The target was a YlxR domain-containing protein with the sequence: MNTIKKTPQRTCVICRTVGSKRGLLRVVRTPEGHVQVDPSGRLSGRGAYLCREGRCLNMALKDNKIEHILKVKISPEDRESLKTAIGEYIKEQAVV

The starting design was an 82-residue minibinder with the sequence: GTFDILVEVEDDVNPGEDVTVTFTLPPEYAHLIKDIKEIIADPYEIKAIIIFKNGDTVSVRYRTDKKIKNGALTFRVRFPAQ

In silico complex, binder last:
């Protein structure tokens, strides 16, 4: 029996847009329970993907969907670190 | 009974990830696309969510609570016996 082989895509947890791993930003819960961005996609842990669009990235900071998917309450410290990292990521994506 | 077509996922899948796989049915089965009843994700035998079936193309979504290594996640595309 021949098996079809496919490289999977990922889905943005905010808007449900489907894209490649490279086209989306991964946010991870580390084994230590910290929540951080994972631009390379190589960090261990539970992951959630976001569109690189500013609307979805900003909503991820406000919405609790990421906490649900990662099964964690994001600490105030991690929220500030995420905000900084996402802000830097948006700045890198800015049209200049 | 039923019969299955297998779709092997060629990547690691980490916990919490929504994985989407879009594939084309082999030509000899394309006419059966509307008859797909369910898609089961192994190894945990969980139903995948069918996003759409259109023409000969099927798209499914799956999320797991456990890491699945490259090649270990397989969708069984289940058809009714004809």
């Amino acid at each position: 029996m021949n098996t079809i082989k496919k490289t999977p895509q990922r889905t943005c947890v905010i808007c449900r847009t489907v894209g490649s791993k490279r086209g989306l930003l991964r946010v991870v819960r580390t084994p230590e329970g910290h929540v951080q961005v994972d631009p390379s996609g190589r960090l261990s842990g539970r992951g959630a993907y976001l569109c690189r669009e500013g609307r979805c990235l900003n909503m991820a900071l406000k919405d609790n969907k990421i906490e649900h998917i990662l099964k964690v309450k994001i600490s105030p410290e991690d929220r500030e670190s995420l905000k900084t990292a996402i802000g830097e990521y948006i700045k890198e994506q800015a049209v200049v | 009974g039923t019969f299955d077509i297998l779709v092997e996922v060629e990547d690691d899948v980490n916990p919490g990830e929504d994985v989407t796989v879009t594939f084309t049915l082999p030509p000899e089965y394309a006419h059966l696309i509307k008859d797909i009843k369910e898609i089961i994700a192994d190894p945990y035998e969980i139903k995948a969510i069918i996003i759409f079936k259109n023409g000969d193309t099927v798209s499914v979504r799956y999320r797991t609570d456990k890491k699945i290594k490259n090649g270990a996640l397989t969708f069984r595309v289940r058809f009714p016996a004809q």

Nothing was measured in the laboratory: structures were computed, and each effect was judged from a prediction model's assessment of the interface.

Swapping in I5L/D11V/D12E/R61Y was predicted to leave a far weaker binder, and no reliable complex was obtained. Binder D11 had formed salt bridges with target R10 and K21, and binder D12 a backbone hydrogen bond to R10. Binder I5 had only grazed target I4, while binder R61 lay near the like-charged target R16. Removing the D11 carboxylate was a plausible cause, although the mutations were not separated.

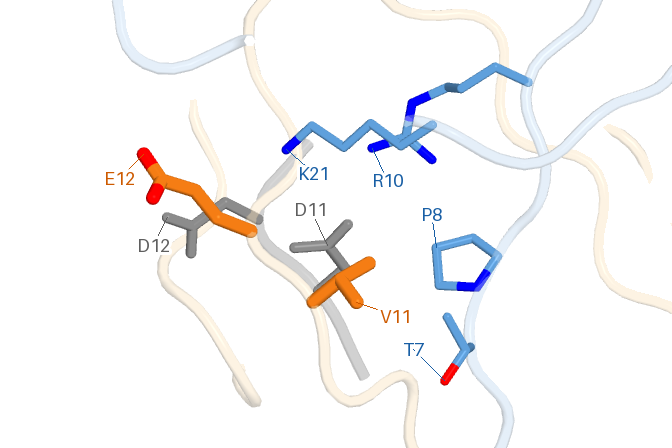
Binder D11V and D12E near target P8, R10 and K21, with old side chains in gray, new ones in orange and target residues in blue. Dashes in these pictures mark polar contacts in a single prediction; the text counts only contacts that most of the models share.

Predicted engagement of the target by the E10R variant waned sharply. Binder loop residue E10 had rested against target K5 and K6 and shared a backbone hydrogen bond with K6. Arginine probably introduced repulsion beside these lysines, and the binder could no longer be placed with confidence.

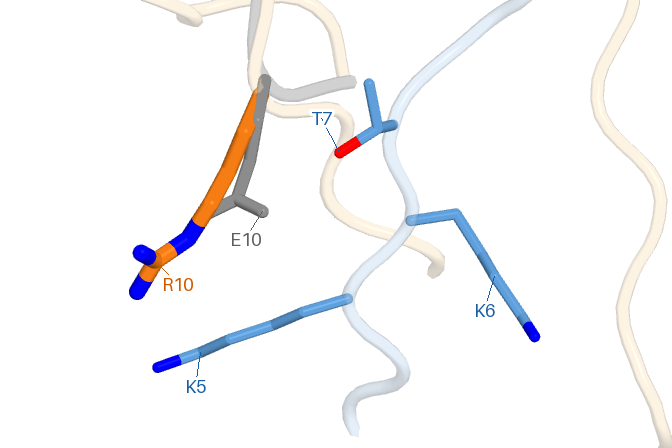
Binder E10R beside target K5, K6 and T7.

D18P was computed to be highly unfavorable for binding. D18, in the binder's second strand, had formed a salt bridge with target R16. Proline lacks both the charge and the backbone amide hydrogen used in strand pairing, and either loss could explain why no dependable complex emerged.

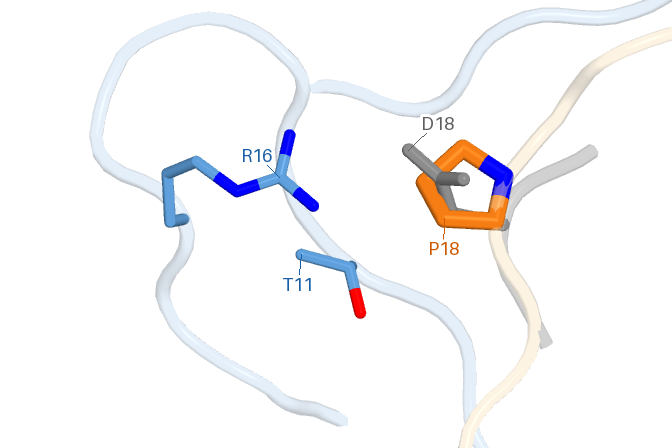
Binder D18P with target T11 and R16.

Introducing E8Q/E10N/V13I/T20V gave a stronger predicted binder, which became the running best. Binder Q8, in the first strand, kept its backbone hydrogen bonds to target I4 and K6, as did binder N10 to K6, although both lost contact with target K5. Binder loop residue I13 now brushed target P8 and R10. In the second strand, V20 gave up threonine's hydrogen bond to target T11 but stayed paired with target Q9 and packed against target V18, while binder D18 gained contact with T11. Valine may have suited that nonpolar neighbor, but no single mutation could be credited.

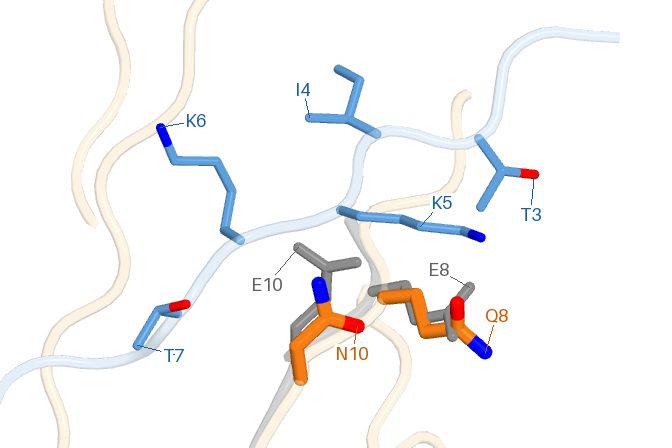
Binder E8Q and E10N along target residues T3 to T7.

With I13V/E17D/D18R/V19H added to this design, modelled engagement fell steeply, leaving no credible arrangement of the chains. Binder E17 had formed salt bridges with target R10 and R26, and binder D18 had hydrogen-bonded to target T11. Binder V19 and, marginally, I13 had touched target R10. An arginine and a bulky, polar histidine may have been ill suited to this basic surface.

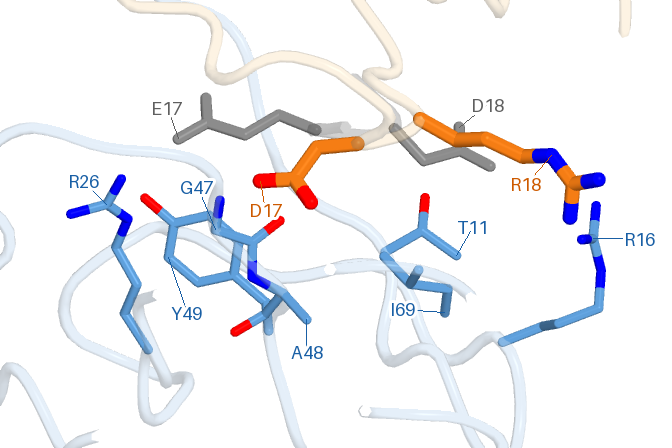
Binder D18R and E17D near target T11, R16, R26 and Y49.

L6Y/V7S/Q8L/F23Y was strongly unfavorable for predicted binding. Binder residues 6 to 8 had run along the target's N-terminal segment, with binder V7 and F23 both covering target I4 and K6. Shrinking one nonpolar side chain and adding hydroxyl groups may have disrupted this patch, but the new complex was too uncertain to inspect.

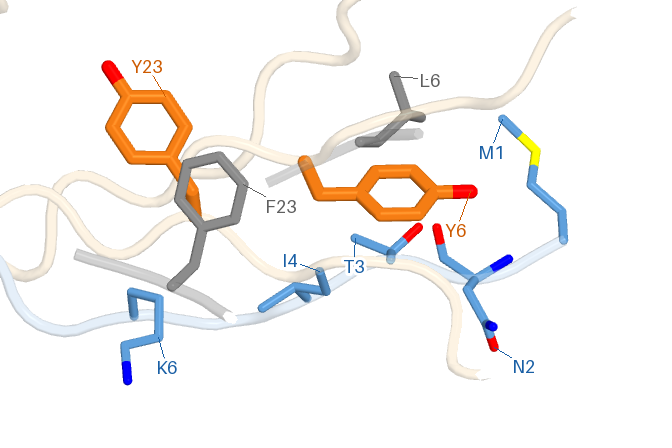
Binder F23Y and L6Y with target M1, T3, I4 and K6.

Swapping in E17D alone was predicted to strengthen binding, and it was carried into the running best. The shorter loop side chain kept its salt bridge to target R10 but lost the bridge to target R26 and its packing against target Y49. Elsewhere, binder R61 gained a hydrogen bond to target T11. These contacts did not clearly explain the gain, but the result suggested that E17D had not by itself caused the earlier combined loss.

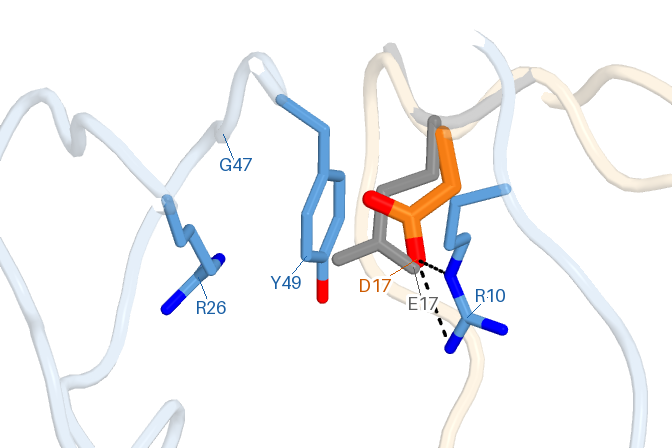
Binder E17D with target R10, R26, G47 and Y49.

Computed engagement by the V9I/N14D/V20D/Y44G variant dropped far below that of the running best, and its placement was unresolved. Binder V9 and V20 had packed against target P8 and V18, respectively, whereas binder N14 was peripheral and Y44 made no consistent contact. A charge beside target V18 may have been costly, though the other mutations could also have contributed.

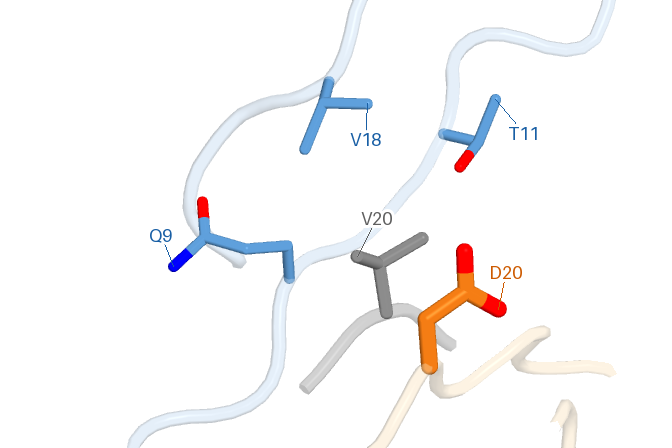
Binder V20D beside target Q9, T11 and V18.

D11R was predicted to be highly unfavorable. The loop aspartate had lain against target P8 while pairing with target R10 and K21. Reversing its charge presumably turned attraction into repulsion, and no reliable complex remained. This agreed with the earlier variant containing D11V, which also lacked the carboxylate.

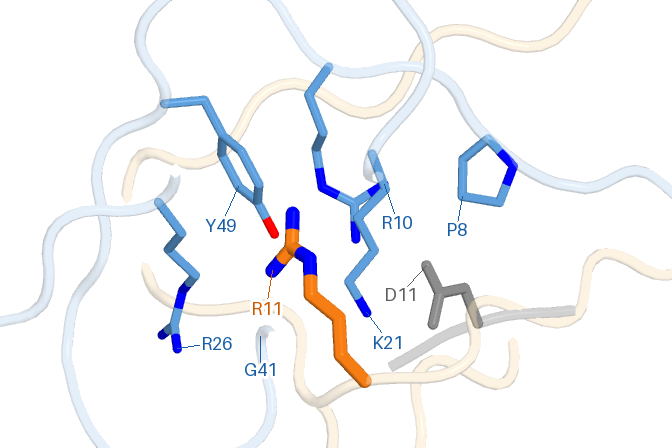
Binder D11R near target P8, R10 and K21.

Introducing T24L left predicted binding about equally good, and the mutation was not retained. Both threonine and leucine at this second-strand position only skimmed target I4, so the added hydrophobic surface apparently had little to rest on.

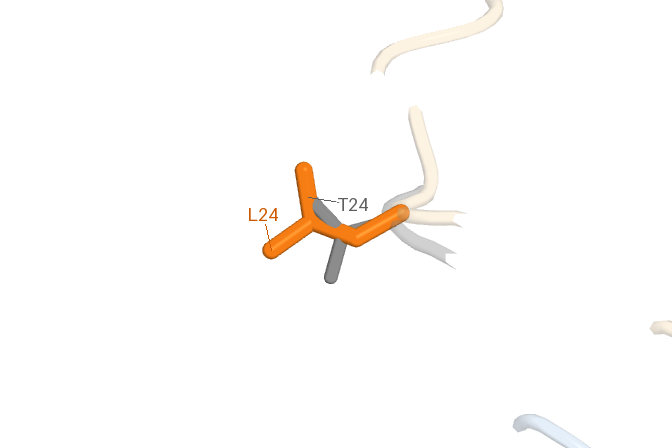
The binder's T24L mutation, with no target residue near enough to be drawn.

Modelled engagement by the V9E variant weakened greatly. The first-strand glutamate still touched target P8, as valine had, and added a salt bridge to target R10. However, binder D11 lost its own bridge to R10 and its contact with P8, and binder N10 lost its backbone bond to target K6. The new acid seemed to compete for an arginine that was already engaged, displacing the adjoining loop.

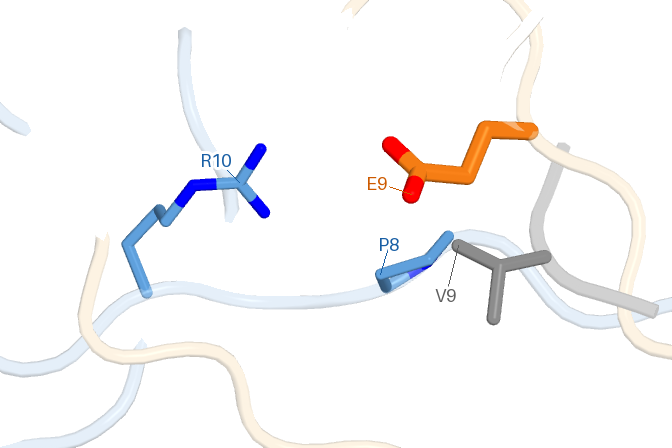
Binder V9E with target P8 and R10.

G16E/V19L/V21L/P26I was very unfavorable in the prediction, which gave no trustworthy binding mode. Binder V19 and V21 had packed around target P8, binder P26 had met target I4, and binder G16 had lightly touched target R46, G47 and I69. Every replacement was larger, so crowding was a reasonable explanation, though not one attributable to any single site.

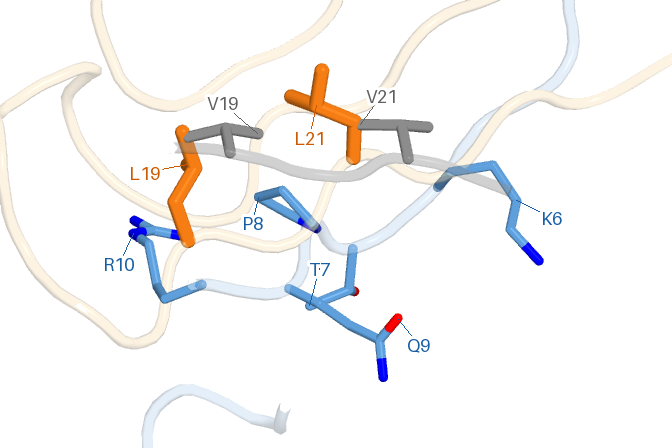
Binder V21L and V19L along target residues K6 to R10.

Swapping in Q8W produced a weaker predicted binder. Tryptophan preserved the backbone bonds to target I4 and K6 and added packing against target T3 and K5, but binder L6 lost contact with T3. The large ring may have gained its place at this neighbor's expense.

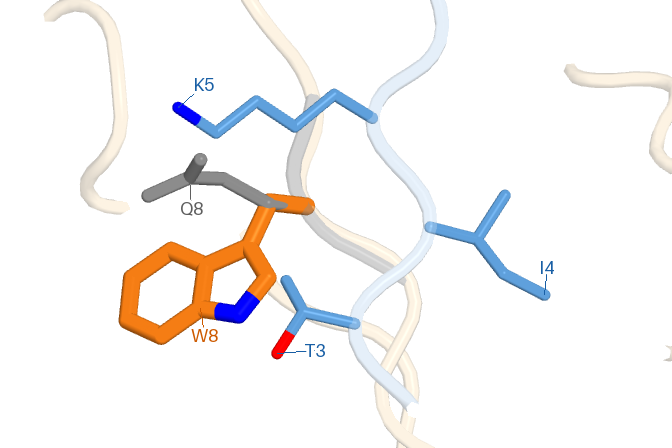
Binder Q8W beside target T3, I4 and K5.

Engagement by the N10Q/G16Q/Y29L/R61N variant was predicted to decline severely. Binder N10 and R61 had hydrogen-bonded to target K6 and T11, respectively, while binder G16 made only glancing contacts and Y29 no steady ones. Without a dependable complex, the cause remained unclear, although both variants that replaced G16 fared badly, perhaps because the loop needed glycine's flexibility.

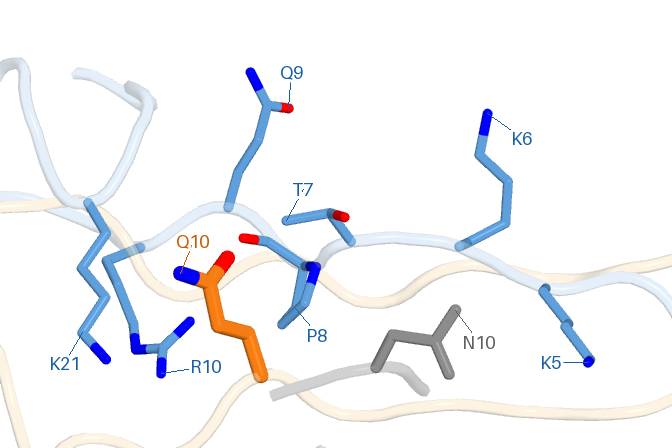
Binder N10Q near target residues K5 to R10 and K21.

D4Q/P15A/V20N/F23W was unfavorable for computed binding. Binder Q4 gained a backbone hydrogen bond to target N2, and the other three positions kept their partners, including target R46 and G47 for binder A15. However, binder V7 lost contact with target I4, and binder D18 and R61 each lost a hydrogen bond to target T11. The cost may therefore have arisen from small shifts around the mutated sites.

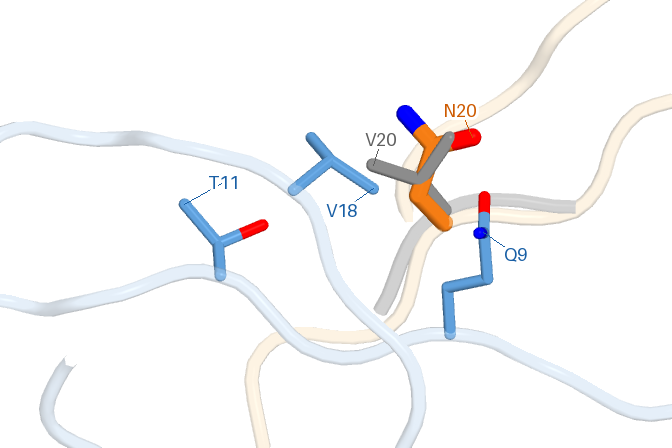
Binder V20N with target Q9, T11 and V18.

Introducing P26V was expected to leave a weaker binder. The loop proline had rested on target I4, whereas valine made no lasting contact. Binder V7 and F23 also lost contact with I4, and binder T22 lost its hydrogen bond to target K6, although binder L6 gained contact with target M1. Proline's rigid ring probably helped organize the cluster around target I4.

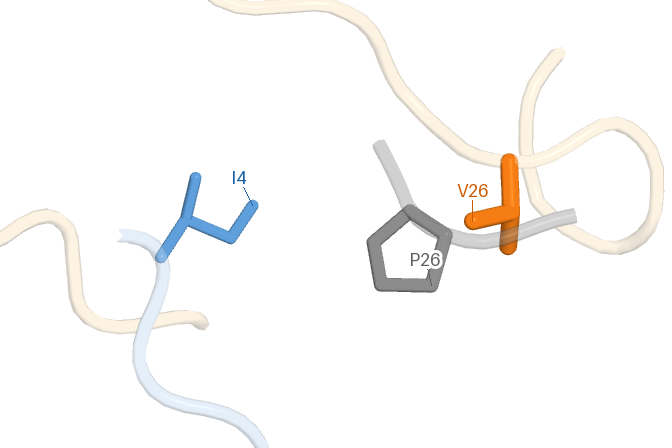
Binder P26V beside target I4.

Predicted engagement by the Q8V/E45D/R63K/I68P variant diminished greatly. Binder V8 kept its backbone bonds and touched target K5, and binder I5 reached target N2. Binder position 63 lost a faint contact with target I69, while positions 45 and 68 had no steady contact before or after. Binder P15 no longer packed against target R46, and binder R61 lost its bond to target T11. These modest changes did not readily explain so large a decline.

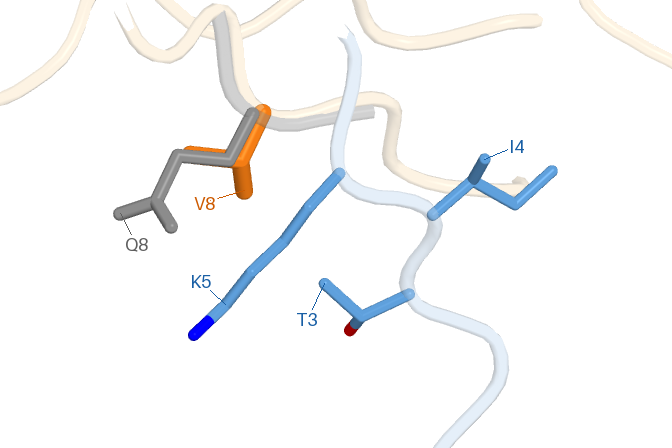
Binder Q8V with target T3, I4 and K5.

F23Q was predicted to be unfavorable. The second-strand phenylalanine had spanned target I4 and K6, but glutamine reached only I4. Binder V7 lost contact with target I4 and binder R61 its bond to target T11, while binder N10 gained contact with target K5. The aromatic ring probably covered the isoleucine and the lysine's aliphatic stem better than a polar amide could.

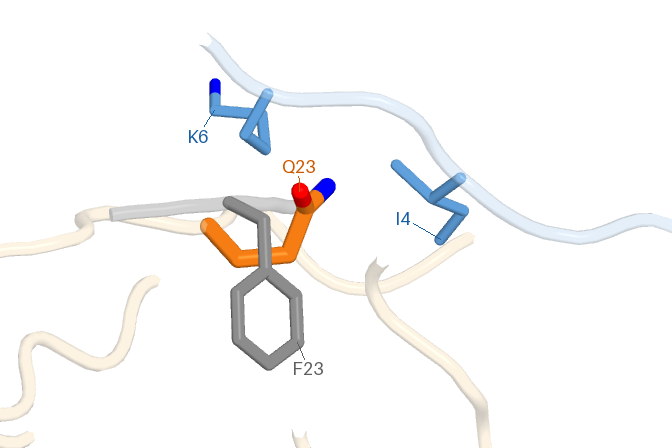
Binder F23Q beside target I4 and K6.

The best design overall carried E8Q/E10N/V13I/E17D/T20V, had a confidently modelled interface and was predicted to bind far better than the starting design. Its sequence was: GTFDILVQVNDDINPGDDVVVTFTLPPEYAHLIKDIKEIIADPYEIKAIIIFKNGDTVSVRYRTDKKIKNGALTFRVRFPAQ

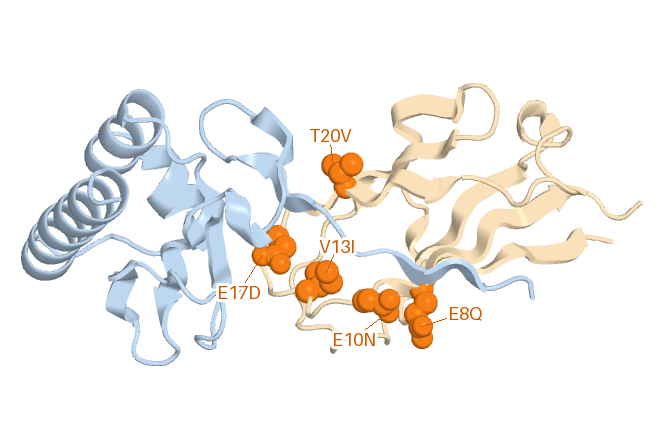
The final complex, with the target in pale blue, the binder in pale orange and side chains that differ from the start as orange spheres.

Taken together, the predictions favored a binder whose first two strands and adjoining loop paired with the target backbone, through binder positions 6, 8 and 10 at target I4 and K6, and positions 18 and 20 at target T11 and Q9. Nonpolar side chains supported this pairing, with binder V7, F23 and P26 around target I4, binder V9, V19 and V21 around target P8, and binder V20 against target V18. Aspartates at binder positions 11, 17, 18 and 65 complemented the target's basic R10, K21, R16, R46 and K71, with aspartate preferred to glutamate at 17, while neutral amides were accommodated at binder positions 8 and 10. The predictions disfavored arginine at binder positions 10 and 11, glutamate at 9, proline at 18, tryptophan at 8, glutamine at 23 and valine at 26, and gave little reason to pursue a new contact at the cost of established ones.